# A nanobody against a Rap1a immunity protein domain

The surface covered by the nanobody combines a helical face, rich in tyrosine and small side chains, with a neighbouring loop that carries an exposed aspartate. It belongs to a Rap1a immunity protein domain-containing protein from Rhizobium.

Target sequence: MKRPAVLRFVLPLLALFSSTTAHADPAFMTGNKLFEYCQTNRLFVVGYMMGVVDKGLYDSSAADYGLTREPDSRELKVIGTFVRTNRCVPDGATSGQMVDVICKWLNEHPADRHKYGPTLINNAFAEVWPCE

Starting nanobody: QVQLVESGGGSVQAGGSLRLSCAASGVTSYIYELGWFRQAPGKQREFVAAIHLVLDRTYYADSVKGRFTITRDNAKNTMYLQMDSLKPEDTAVYYCNAKRLGLSGRIQRYWGQGTQVTVSS

A model of the two together, with the target as the first chain:
């Protein structure tokens, strides 16, 4: 005589394994995105800026390696001029100071924010620390 | 403010060996290359060997490949040039060299005083 306990179907919570394939965003970072990070995540701006600076120094050292091996190469001399920057950041500048310069520059130049991060960082630094 | 001091120069017969040392001191941040150059009388200073710290490469002038070996002892801030199978053409003043890139991106070059190497026939 009558009735089994109510069988509760527990639906498994497997429905949301979205396979988010993480892709690298296309190069490059825009000034609009970088300016957004100036407002919301300054540590990201520090990390991004240091990466841009490090890559610039890497490229300069690599051009010098080529010219040390082939000192008369016209092609390598031309490449050396392209990797040279027109900014002269003092060795005593802190990363926080450098980010302040970048974020202030981006705030003051809204018309340029569609341009790319390495160019805008270079422009910001060259404005306050020009080379002679 | 990088100081470089060479030692180990001297006179040797052709076919002999010498080991040069270079001690680095002072502000060594941002050094990207350590190496050796040489200058014979009446000639321009020429590249011999280097350790490129950023590219992680050791490289040599063609005239010394297979005879010279550059090494570094990171613990002692000392670089060595082992010179084997020496020839009279290797006679020169040998200079330790450091290359630095600060935040300006401008290459700064530092030189030791030089050490004489003389190879007699």

All structures and binding changes here are computed predictions, not measurements. Numbering is sequential along each chain rather than following an antibody scheme. Each round makes substitutions in the nanobody's parent sequence, the best design up to that point.

## The helical face and its junction with the loop

Round 1 combines Y59→V in CDR2 with I107→G in CDR3. Y59 lies against target Y65, T68 and R69, and I107 against target D64. The result is a large predicted loss, with no reliable binding pose. Both substitutions remove contact surface, and their effects cannot be separated.

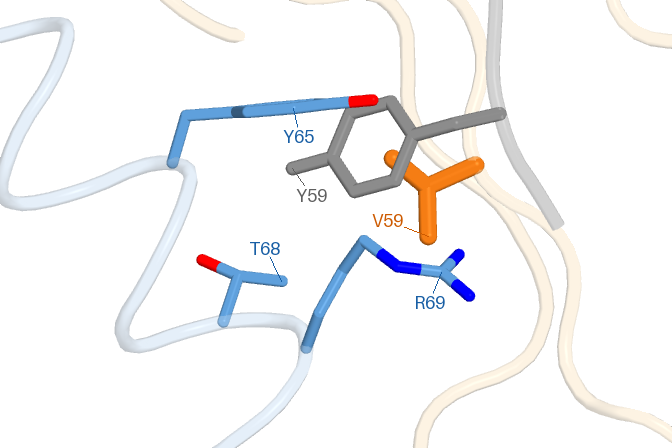
Y59→V beside target Y65, T68 and R69, with the old side chain gray, the new one orange and target residues blue. These views use one predicted model apiece and draw its polar contacts as dashes; a bond that most other predictions lack is treated as absent in the text.

Round 2 pairs L55→M in CDR2 with G102→Q in CDR3. L55 nestles among target Y58, A62 and Y65, while G102 grazes target L57 and D91. The predicted effect is strongly negative, and the complex cannot be placed with confidence. Methionine may fit the tyrosines less well than branched leucine, though glutamine could also be responsible.

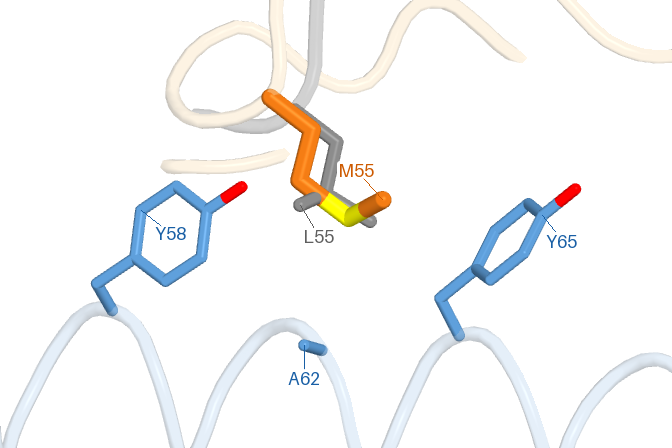
L55→M beside target Y58, A62 and Y65.

Round 3 introduces V54→P in CDR2, where valine touches target Y58, and G105→F in CDR3, where glycine only skims target L57 and S60. A predicted gain makes this the parent sequence. P54 keeps the Y58 contact, and F105 reaches target V53, G56, L57, R84 and R87, although some contacts with target T68 and R69 disappear. The ring plausibly fills a partly hydrophobic space left vacant by glycine; proline may also help by stiffening CDR2.

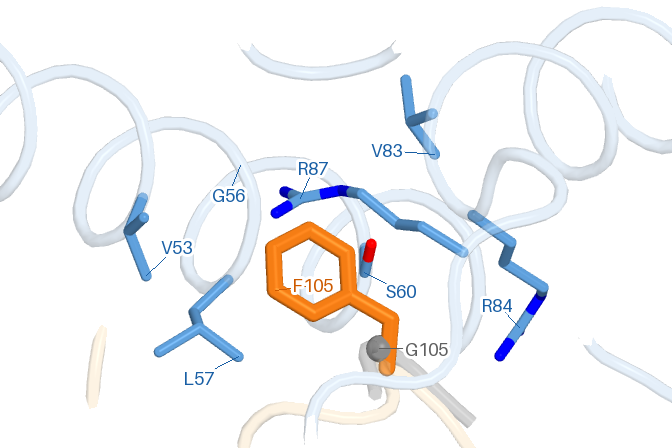
G105→F among target V53, G56, L57, S60, V83, R84 and R87.

Round 4 makes L55→G, G102→T and F105→L, altering the leucine between the target tyrosines, the glycine near target D91 and the ring against target V53 and L57. A large predicted loss follows, without a dependable pose. Shrinking two hydrophobic side chains is a likely cause, but threonine could also strain CDR3.

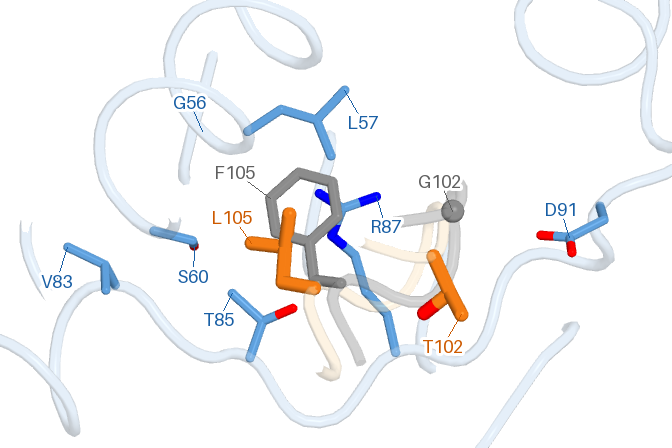
F105→L and G102→T near target G56, L57, S60, V83, T85, R87 and D91.

## Around the target's aspartates

Round 5 tests I107→T alone, at the contact with target D64. Predicted binding is essentially unchanged, and the parent sequence stays. T107 has no persistent partner, suggesting that isoleucine contributes little against this charged residue.

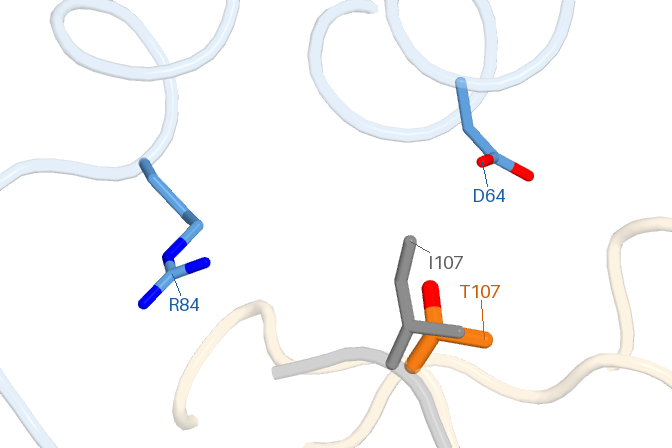
I107→T near target D64 and R84.

Round 6 combines Y32→H in CDR1 with S104→A and I107→W in CDR3. Y32 touches target S61 and hydrogen-bonds to D64; S104 touches target C88 and shares a backbone hydrogen bond with V89; I107 rests on target D64. The predicted effect is negative. Both hydrogen bonds vanish, while W107 settles against target S61 and D64. Its bulk apparently fails to compensate for the lost polar interactions.

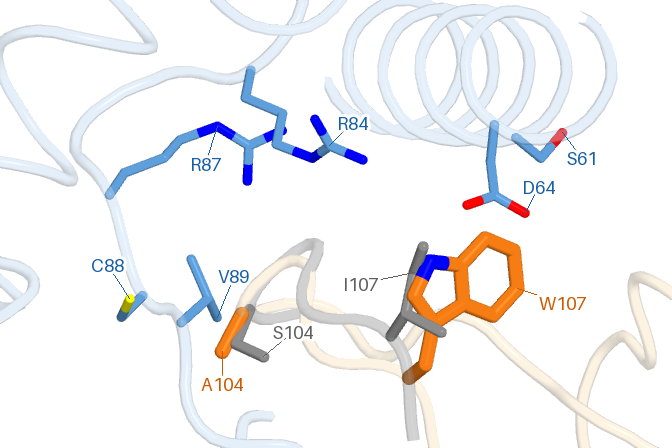
S104→A and I107→W near target S61, D64, R84, R87, C88 and V89.

Round 7 makes L55→E, amid target Y58, A62 and Y65, and I107→A, beside target D64. The pair brings a large predicted loss. E55 scarcely reaches Y58, A107 has no stable contact, and nanobody H52 and P54 lose interactions with the helix. Since position 107 tolerated threonine, the likelier cause is a charge entering leucine's hydrophobic site.

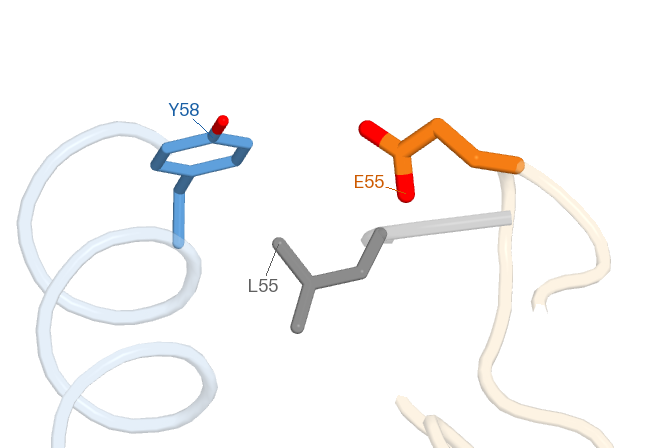
L55→E near target Y58, with the old binder laid onto the new pose.

Round 8 changes only Y30→R, at a CDR1 position that leans on target L57. The predicted effect is positive, and R30 joins the parent sequence. Arginine preserves the L57 contact and adds a salt bridge to target D91, while nanobody L101 also meets L57. A long aliphatic stem ending in a positive charge seems well suited to these adjacent greasy and acidic residues.

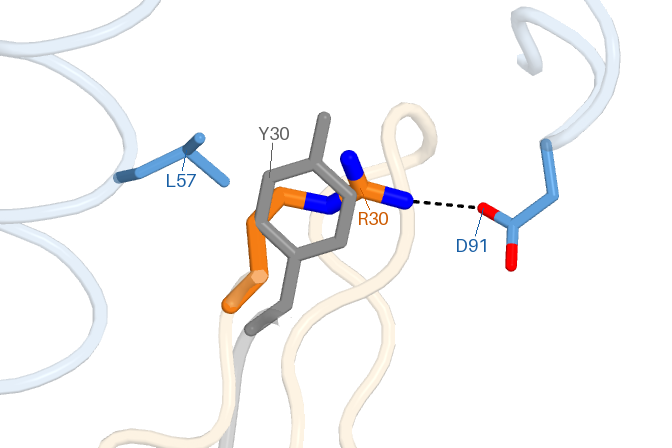
Y30→R beside target L57 and D91.

## The loop and its flanking contacts

Round 9 introduces Y59→R and L103→R. Y59 covers target Y65 and T68; L103, in CDR3, touches target V89 and D91 and hydrogen-bonds through its backbone to target R87 and D91. The predicted loss is large. Both arginines keep their predecessors' packing partners, but R103 exchanges those hydrogen bonds for one to the backbone of target A93. The contacts hardly explain so steep a decline, though partly burying charges may be costly.

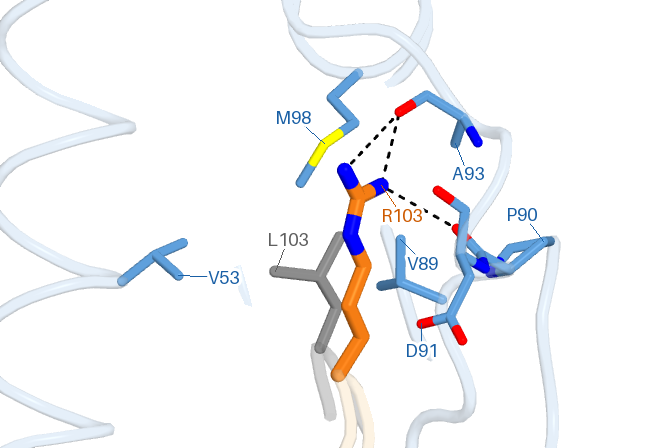
L103→R among target V53, V89, P90, D91, A93 and M98.

Round 10 combines L55→Y, Y59→N and L103→H, replacing both CDR2 residues that flank target Y65 and the leucine on target V89. The predicted effect is sharply negative, and no trustworthy pose emerges. Crowding at 55 or greater polarity at 59 and 103 could each contribute.

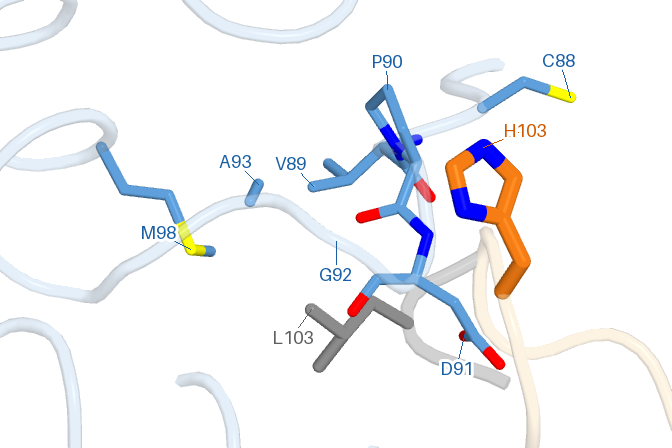
L103→H, laid onto the earlier design's pose, near target C88, V89, P90, D91, G92, A93 and M98.

Round 11 tests G102→N, where glycine brushes target L57 and D91. No appreciable change is predicted, so the parent sequence stands. Asparagine remains equally peripheral, although nanobody S104 gains a hydrogen bond to the backbone of target V89. Position 102 evidently has room for a small polar side chain.

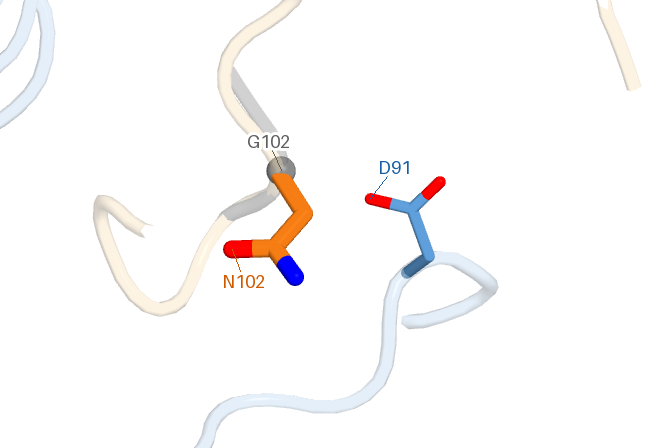
G102→N near target D91.

Round 12 pairs R30→T with R106→K. R30 links target L57 and D91, whereas R106 in CDR3 lightly touches target R84, T85, C88 and C131. The outcome is a predicted loss. T30 has no lasting contact, and K106 stays marginal. The missing salt bridge and weaker coverage of L57 offer the simplest explanation.

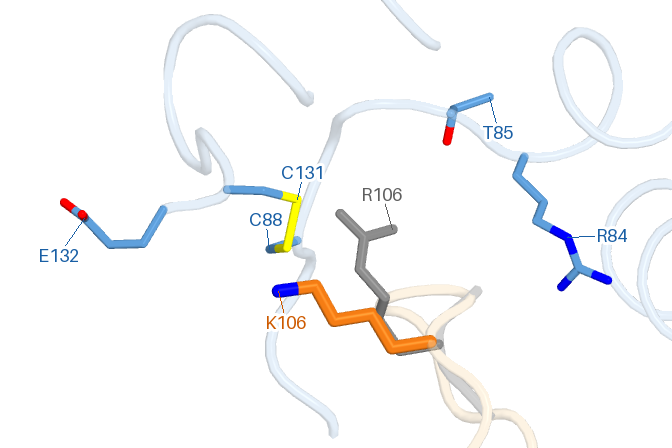
R106→K near target R84, T85, C88, C131 and E132.

Round 13 makes L101→Q and S104→L in CDR3. L101 lies across target L57, S60 and S61, and S104 adjoins target C88. A large predicted loss leaves the pose unresolved. Glutamine may weaken hydrophobic packing on the helix, or leucine may fit poorly against the loop's polar backbone.

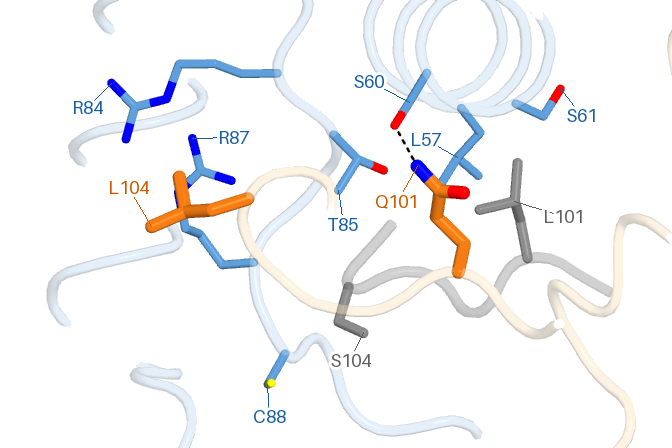
L101→Q and S104→L near target L57, S60, S61, R84, T85, R87 and C88.

Round 14 combines G102→N, S104→N and I107→S. The old residues respectively graze target L57 and D91, touch target C88 and rest on target D64. With a predicted gain, all three enter the parent sequence. N104 hydrogen-bonds with target T85, R87 and V89, while N102 stays peripheral and S107 has no steady partner. Nanobody L103 trades target D91 for M98. Because N102 alone and threonine at 107 made little difference earlier, N104 is the probable contributor, though it is not tested alone.

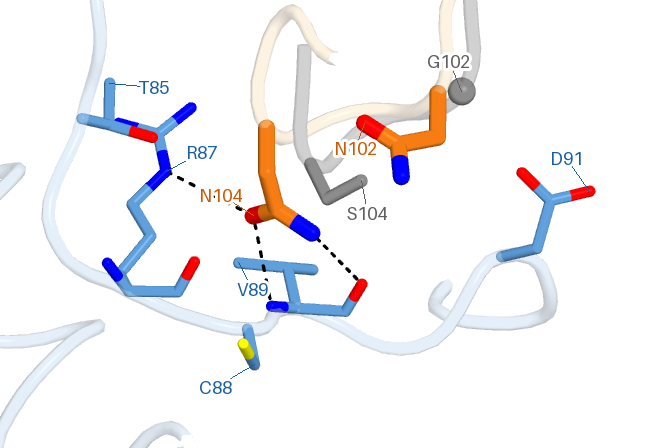
S104→N and G102→N near target T85, R87, C88, V89 and D91.

Round 15 introduces R30→N and Y32→N, replacing the CDR1 residues that engage target L57 and D91, and target S61 and D64, respectively. The predicted effect is strongly negative. N30 barely reaches L57, N32 hydrogen-bonds to S61 but misses D64, and nanobody R100 also loses its salt bridge to D91. Asparagine appears too short to reach either aspartate.

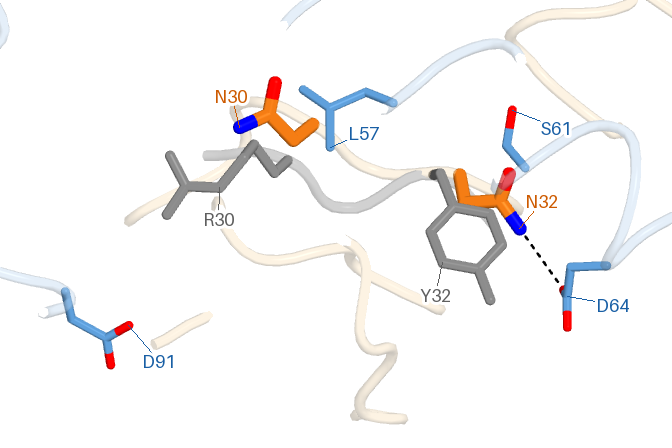
Y32→N and R30→N near target L57, S61, D64 and D91.

## What the surface favors

The best design is that of round 14, carrying Y30→R, V54→P, G102→N, S104→N, G105→F and I107→S. It has a confidently modelled interface and a large predicted gain over the start.

Final nanobody: QVQLVESGGGSVQAGGSLRLSCAASGVTSRIYELGWFRQAPGKQREFVAAIHLPLDRTYYADSVKGRFTITRDNAKNTMYLQMDSLKPEDTAVYYCNAKRLNLNFRSQRYWGQGTQVTVSS

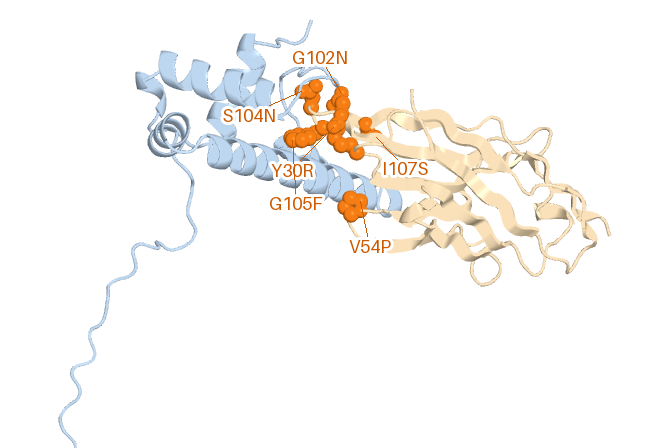
The final complex, with the target pale blue, the binder pale orange and side chains that differ from the start as orange spheres.

The predictions favor hydrophobic coverage of the helix: nanobody L55 among target Y58, A62 and Y65, Y59 on target Y65 and T68, and L101 and F105 around target L57. The target's aspartates suit long side chains with complementary ends, with nanobody R30 and R100 meeting D91, and Y32 and K99 meeting D64. Along the loop, the favored arrangement is leucine at 103 against target V89 and M98, beside a compact, hydrogen-bonding asparagine at 104. Positions 102 and 107 accept small polar residues.

Although most evidence comes from combined substitutions, the predictions argue against shortening the side chains at 30 and 32, placing charge at 55, 59 or 103, or giving up the hydrophobic packing at 55, 101 and 105.